# Fitting a nanobody to ArsD

How can one binder cover exposed hydrocarbon while accommodating the polar and charged groups beside it? This site on the bacterial arsenical resistance operon repressor ArsD poses that problem: its loops and helices mix nonpolar side chains with serine, glutamine, arginine and lysine.

Target sequence: MKVEFFDPPMCCSTGICGPSVDEKLVKVSENIDVLKKRGIEVERYMISQQPLKFRDNQEVYQLVKEKGKEVLPVTVVNEKVIKYGEYPTLEEIEKALGAE

Starting nanobody: QVQLVEYGGGSVQAGGYLRLSCVASGSISSILWVGWYRQAPGKERELVASIYGAHMIYYADSVKGRFTISRDNAKNTVYLQMNSLKPEDTAVYYCAAFTEDEEIDLYWGQGTQVTVSS

The predicted pose of the binder on its target:
Amino acid sequence: MKVEFFDPPMCCSTGICGPSVDEKLVKVSENIDVLKKRGIEVERYMISQQPLKFRDNQEVYQLVKEKGKEVLPVTVVNEKVIKYGEYPTLEEIEKALGAE
Amino acid sequence: QVQLVEYGGGSVQAGGYLRLSCVASGSISSILWVGWYRQAPGKERELVASIYGAHMIYYADSVKGRFTISRDNAKNTVYLQMNSLKPEDTAVYYCAAFTEDEEIDLYWGQGTQVTVSS
Repeated sequence: MKVEFFDPPMCCSTGICGPSVDEKLVKVSENIDVLKKRGIEVERYMISQQPLKFRDNQEVYQLVKEKGKEVLPVTVVNEKVIKYGEYPTLEEIEKALGAE
Repeated sequence: QVQLVEYGGGSVQAGGYLRLSCVASGSISSILWVGWYRQAPGKERELVASIYGAHMIYYADSVKGRFTISRDNAKNTVYLQMNSLKPEDTAVYYCAAFTEDEEIDLYWGQGTQVTVSS
């Protein structure tokens, strides 16, 4: 089972740009830690660092081509897009993984 | 269309330095991202450094602290300063870019050979 996050361009890998912390990114990091502790493979691709990964998934590629960078972030579970435009909740990810 | 040409490759002894240039031409008004890839014989092409916009810079762990990417927008040129070169840095180095309008479709240069002898 695999969860992939296709991230928008960010100032740095920590997500800290200037004096404020983005609480949504903090929540994403917490959810990733939970998923990893459960043995789920989690990958994170930033368009500024791994642009070729955005071409490898055809559904992601088409979304970005058709709708532009505003579709980011895009979340993929087991090679299928489950949400775009914003990060999913942990519950949404768990449903997509088939955790009943 | 965007065309990219790499300059500055060559042969150098270990511990030496080289500076690569990636010169862009054509419809370049919206170049958003420029990256340097390298490919050694028998290996996959890997990203070693990139710059997104003015300030989002990335380095691979294998080159961090030794290579520096910089951008001169007046010359439409991106540089890769390579210091403390090692034989494992031997590869063909490619410049790649995408624009604001085509941000996931890369334009590629033809590559320039870098050879580091021990």

All structures and binding outcomes here are computed predictions, untested by experiment. Numbering runs sequentially along each chain, without an antibody scheme. Substitutions are always in the binder, whose binding loops are CDR1, CDR2 and CDR3. Each candidate builds on the best design so far, initially the starting nanobody.

## Candidate 1

Problem: Binder S50 hydrogen-bonds to the backbone of target S48. Binder D105 forms salt bridges with target R55 and K65 and hydrogen-bonds to Y61, while binder L106 touches target L52. Would one anticipate weaker binding with S50N, D105Y and L106F?

Solution: Yes, far weaker binding is predicted, with no reliable pose. Losing the aspartate's charge may contribute.

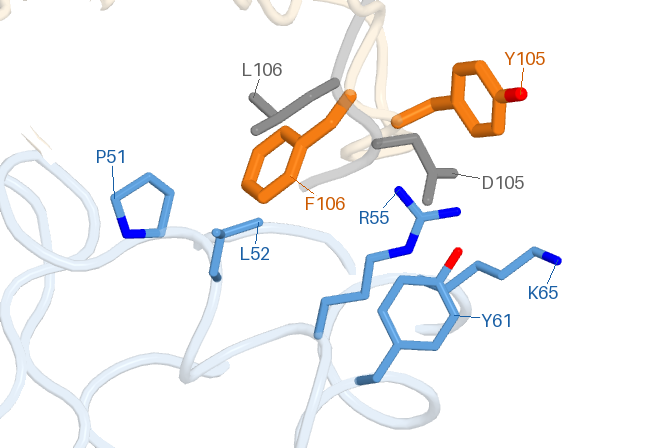
L106F and D105Y near target L52, R55 and Y61, with old side chains gray, new ones orange and target residues blue. Throughout, dashed lines are the polar contacts of just the one model drawn; only those that persist from model to model count as bonds in the text.

## Candidate 2

Problem: Binder I31, in CDR1, makes no lasting target contact. Which binds more strongly, I31F or the best design so far?

Solution: The starting design is predicted to be stronger. The variant's placement is uncertain, and contacts do not explain the loss.

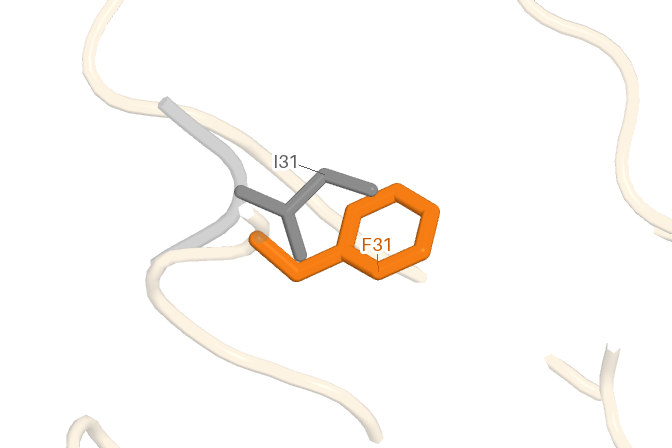
I31F overlaid on the earlier pose, with no target residue close enough to draw.

## Candidate 3

Problem: In CDR2, Y52 rests against target P9 and S48, and Y58 against target Q49. Do Y52R and Y58L tighten or loosen the modelled complex?

Solution: They loosen it greatly, leaving no dependable pose. The target's loops may prefer flat aromatic faces.

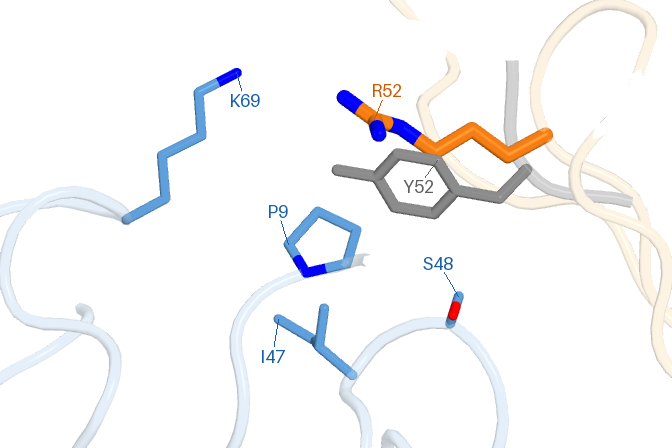
Y52R overlaid on the earlier pose near target P9, I47 and S48.

## Candidate 4

Problem: In CDR3, F98 touches target P51, E100 has no steady partner, and D105 pairs with target R55 and K65. Do F98V, E100D and D105I improve complementarity?

Solution: No, predicted binding worsens sharply and the pose is unresolved. Less cover for the proline or the lost salt bridges could be responsible.

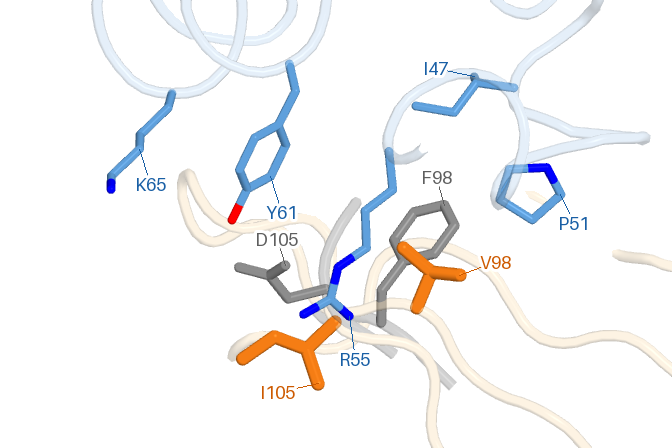
F98V and D105I near target P51, R55 and K65.

## Candidate 5

Problem: Binder Y52 and Y58 line the target's loops, while I104 nestles among target I47, Y61, V64 and K65. Do Y52Q, Y58E and I104V weaken or strengthen binding?

Solution: They greatly weaken predicted binding, and no clear pose emerges. All three remove nonpolar surface, a plausible cause.

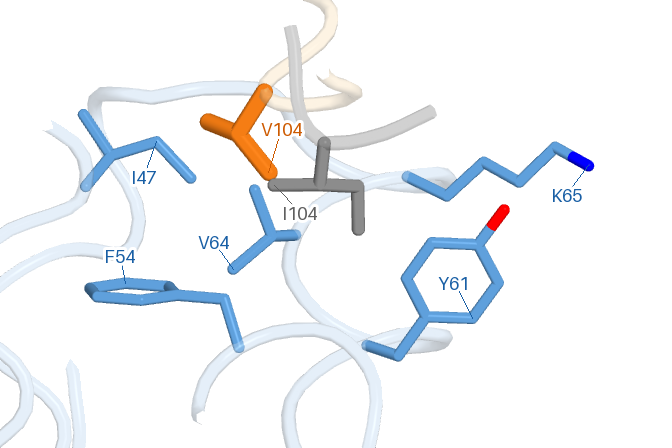
I104V near target I47, Y61 and V64.

## Candidate 6

Problem: Binder S50, Y52 and Y58 together meet target P9, S48 and Q49. Would one anticipate weaker binding with S50L, Y52R and Y58F?

Solution: Yes, much weaker binding is expected. The new contacts are uncertain, but leucine cannot reproduce serine's side-chain hydrogen bond, which may matter.

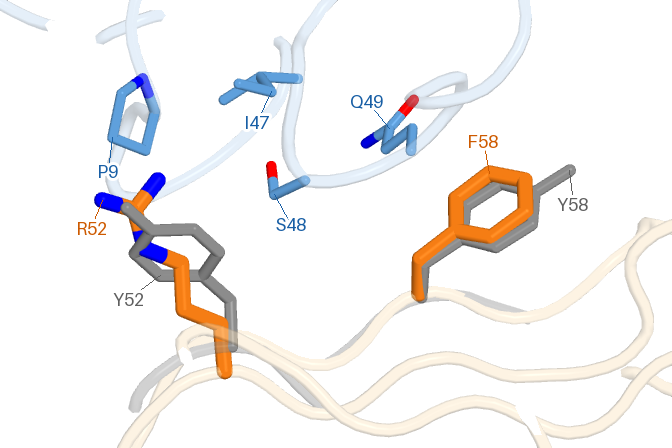
Y52R and Y58F overlaid on the earlier pose near target P9, S48 and Q49.

## Candidate 7

Problem: In CDR3, E103 lies against target K69, and L106 against target L52. How does E103P with L106R rank against the best design so far?

Solution: The starting design is predicted to bind more strongly. The variant lacks a trustworthy pose; proline may constrain the loop, or arginine may suit its nonpolar neighbor poorly.

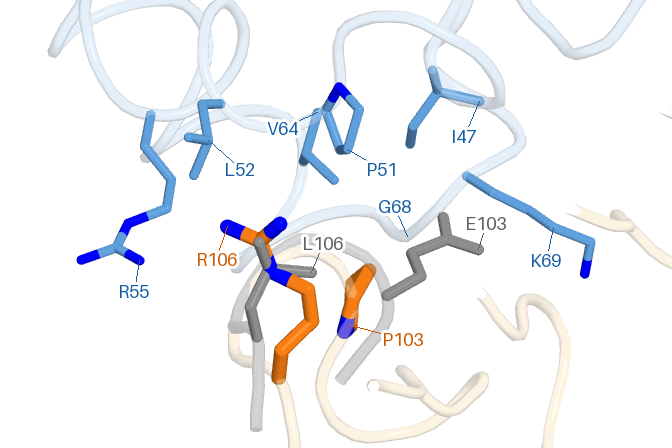
L106R and E103P near target L52, R55 and K69.

## Candidate 8

Problem: Binder Y52 touches target P9 and S48, M56 touches target P9 and M10, and F98 covers target P51. Do Y52Q, M56L and F98Y tighten or loosen the modelled complex?

Solution: It loosens substantially and cannot be placed reliably. Packing around either proline may suffer.

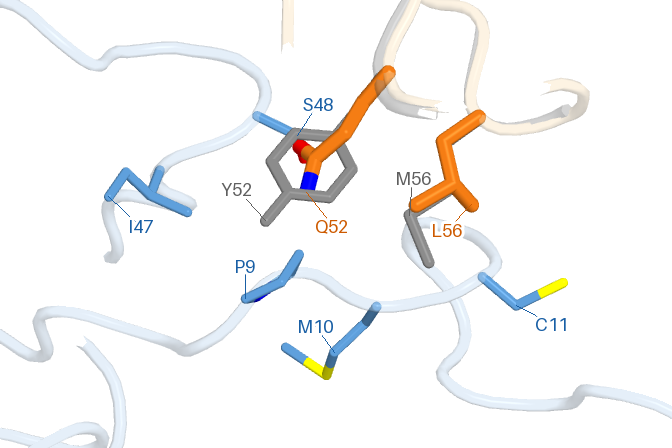
Y52Q and M56L overlaid on the earlier pose near target P9, M10 and S48.

## Candidate 9

Problem: Binder D105 makes polar contacts with target R55, Y61 and K65. Does D105W alone improve complementarity?

Solution: No, computed binding worsens, with no settled pose. A bulky, neutral indole probably suits these basic neighbors less than a small carboxylate does.

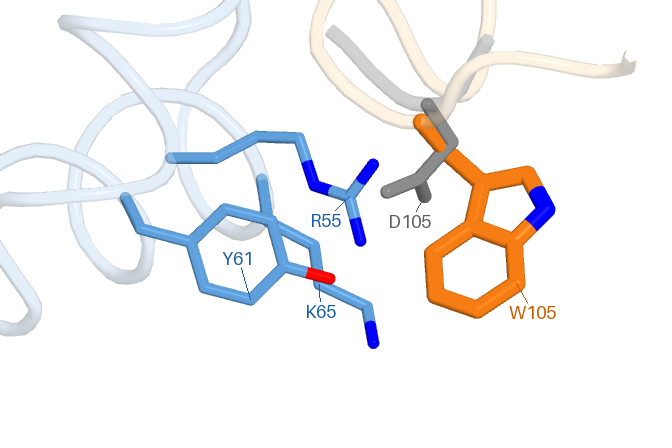
D105W near target R55, Y61 and K65.

## Candidate 10

Problem: Binder Y52 and M56 share target P9, and binder L106 meets target L52. Do Y52S, M56I and L106F weaken or strengthen binding?

Solution: Predicted binding weakens. The geometry is uncertain, though reduced cover for target P9 is one possible reason.

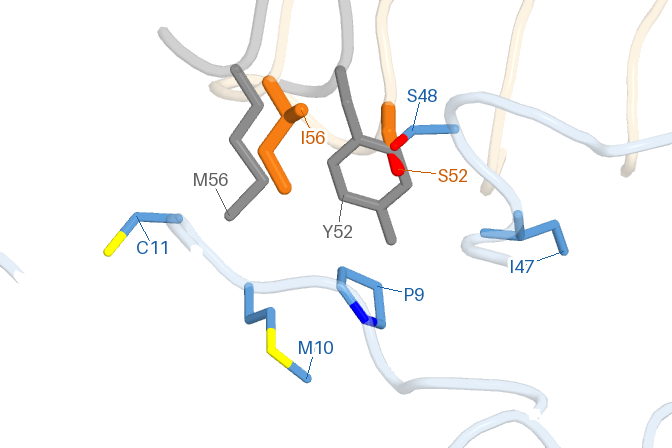
M56I and Y52S near target P9, M10 and S48.

## Candidate 11

Problem: In CDR1, W33 lies against target S48 and P51 and hydrogen-bonds to the S48 backbone. Binder E103 touches target K69. Would one anticipate weaker binding with W33Y and E103I?

Solution: No, far better binding is predicted, and both substitutions carry forward. Binder Y33 keeps the packing without the hydrogen bond, I103 reaches target V64, G68 and K69, and binder F98 gains target I47. Broader nonpolar contact may explain the gain, though neither substitution is tested alone.

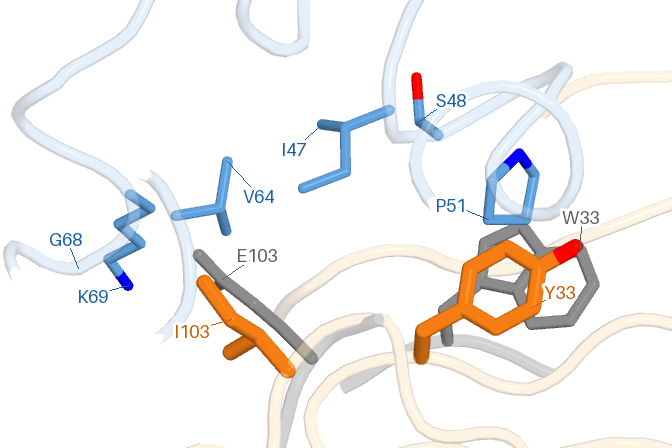
E103I and W33Y near target S48, P51, V64 and K69.

## Candidate 12

Problem: Binder D105 retains both salt bridges, and both hydrogen-bonds to and leans on target Y61. Which binds more strongly, D105L or the best design so far?

Solution: Candidate 11 is predicted to be stronger. Leucine only grazes target R55, suggesting that the lost interactions matter.

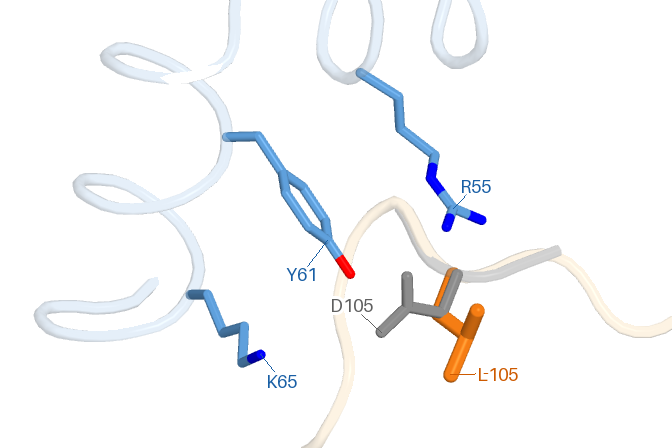
D105L near target R55, Y61 and K65.

## Candidate 13

Problem: Binder Y33 covers target S48 and P51, while D105 engages target R55, Y61 and K65. Do Y33I and D105M tighten or loosen the modelled complex?

Solution: They loosen it severely, leaving the pose in doubt. Removing both a ring and a carboxylate may undermine two separate patches.

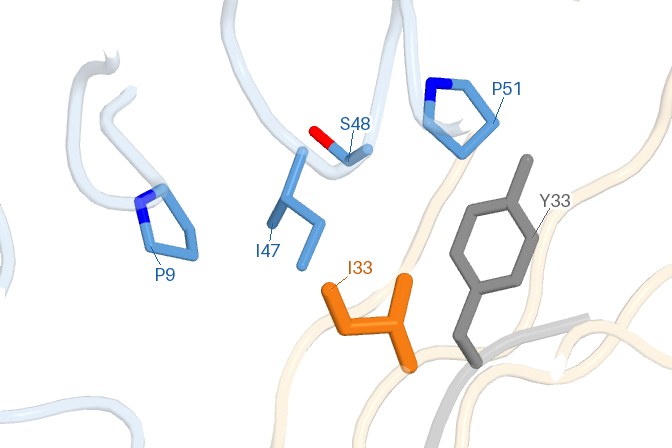
Y33I near target S48 and P51.

## Candidate 14

Problem: Binder Y52 now touches target P9, I47 and S48, Y58 meets target Q49, and D105 holds its polar partners. Do Y52L, Y58N and D105W improve complementarity?

Solution: No, predicted binding is far worse, without a convincing pose. Lost aromatic packing probably compounds the cost seen with D105W alone.

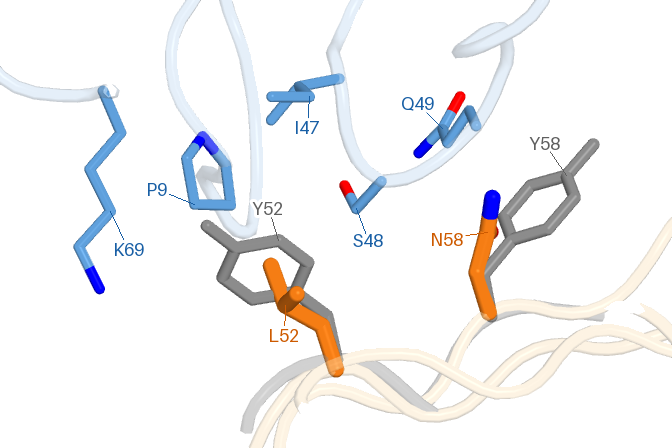
Y52L and Y58N overlaid on the earlier pose near target P9, I47 and Q49.

## Candidate 15

Problem: Binder Y33 contacts target S48 and P51, and binder M56 contacts target P9 and M10. Do Y33L and M56I weaken or strengthen binding?

Solution: They weaken computed binding. Binder I56 keeps both partners, but L33 loses target P51 and binder Y52 loses target I47. Leucine may lack the ring's reach.

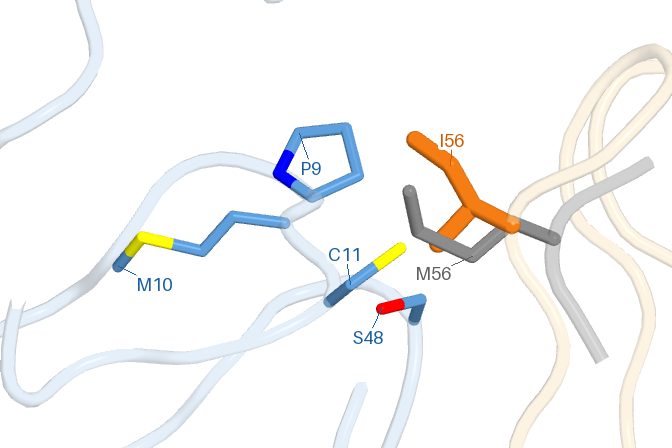
M56I near target P9 and M10.

## Candidate 16

Problem: Binder Y52 and M56 together cover target P9, M10, I47 and S48. Would one anticipate weaker binding with Y52V and M56S?

Solution: Yes, far weaker binding is expected. Binder V52 keeps target P9 and S48 but loses I47, and binder S56 merely brushes target M10. Both replacements seem too short.

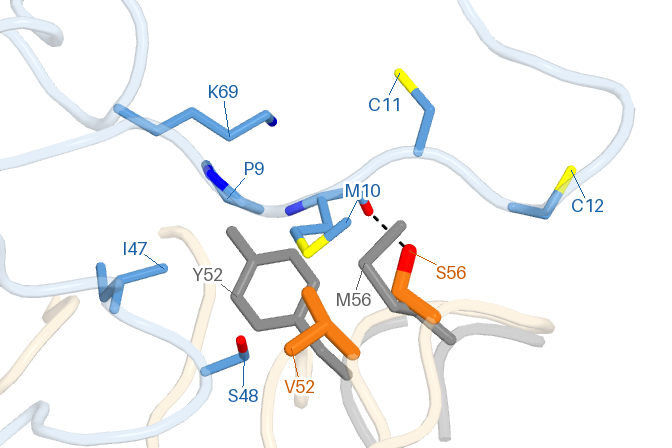
Y52V and M56S near target P9, M10, I47 and S48.

## Candidate 17

Problem: Binder L106 touches only target L52. Which binds more strongly, L106F or the best design so far?

Solution: The variant is predicted to be stronger, and L106F carries forward. The ring spans target P51, L52 and R55, and binder framework residue Y37 regains target L52. This apparently outweighs the contacts that binder Y33, F98 and I103 lose with target S48, I47 and G68, respectively. Candidates 1 and 10 also contain L106F, so their losses may reflect their other substitutions or the earlier background.

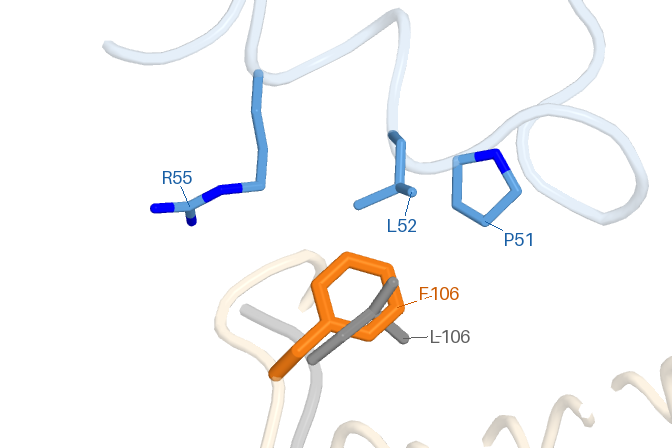
L106F near target P51, L52 and R55.

## Candidate 18

Problem: Binder I28 and G53 have no steady target partners. Binder I104 sits among target I47, F54, R55, Y61 and V64, with a backbone hydrogen bond to R55. Do I28T, G53S and I104L tighten or loosen the modelled complex?

Solution: They tighten it, and all three are kept. Binder L104 exchanges target R55 for P51, while binder T28 and S53 make no lasting contact. Binder D105 loses its salt bridge to target R55 and its packing against K65. Leucine may fit the nonpolar hollow better, but its contribution is not isolated.

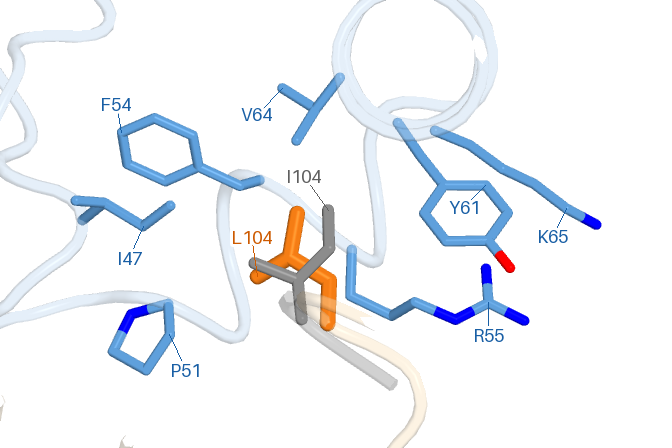
I104L near target I47, P51, F54, Y61 and V64.

## What the predictions favor

Candidate 18 is the best overall, with far better predicted binding than the start. It carries I28T, W33Y, G53S, E103I, I104L and L106F.

Final sequence: QVQLVEYGGGSVQAGGYLRLSCVASGSTSSILYVGWYRQAPGKERELVASIYSAHMIYYADSVKGRFTISRDNAKNTVYLQMNSLKPEDTAVYYCAAFTEDEILDFYWGQGTQVTVSS

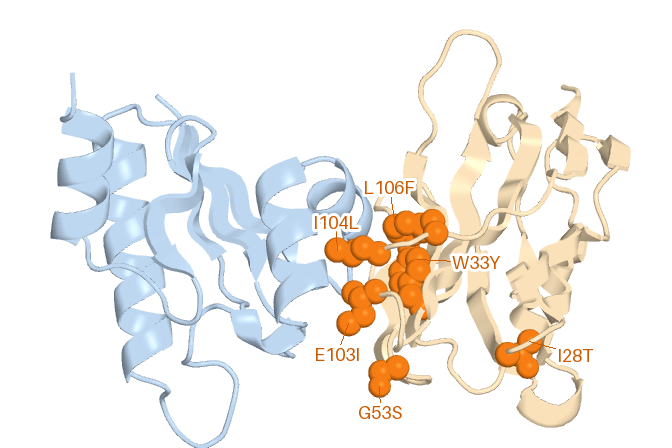
The final complex, with ArsD pale blue, the binder pale orange and substituted side chains as orange spheres.

The predictions favor a largely nonpolar CDR3 against the target's helices: isoleucine at 103 beside target V64 and K69, leucine at 104 among target I47, P51, F54, Y61 and V64, and phenylalanine at 106 across target P51, L52 and R55. Only L106F shows its benefit as a single substitution. Binder position 105 favors aspartate, which still hydrogen-bonds to target Y61 in the final model, although its salt bridges do not persist.

Elsewhere, the favored binder keeps aromatic rings at 33 and 98 over target P51, tyrosines at 52 and 58 along the target's loops, and methionine at 56 against target P9. The predictions discourage hydrophobic replacements for binder D105 and phenylalanine at 31. They also disfavor trading the interface rings for smaller or charged side chains, though that evidence comes from combined substitutions.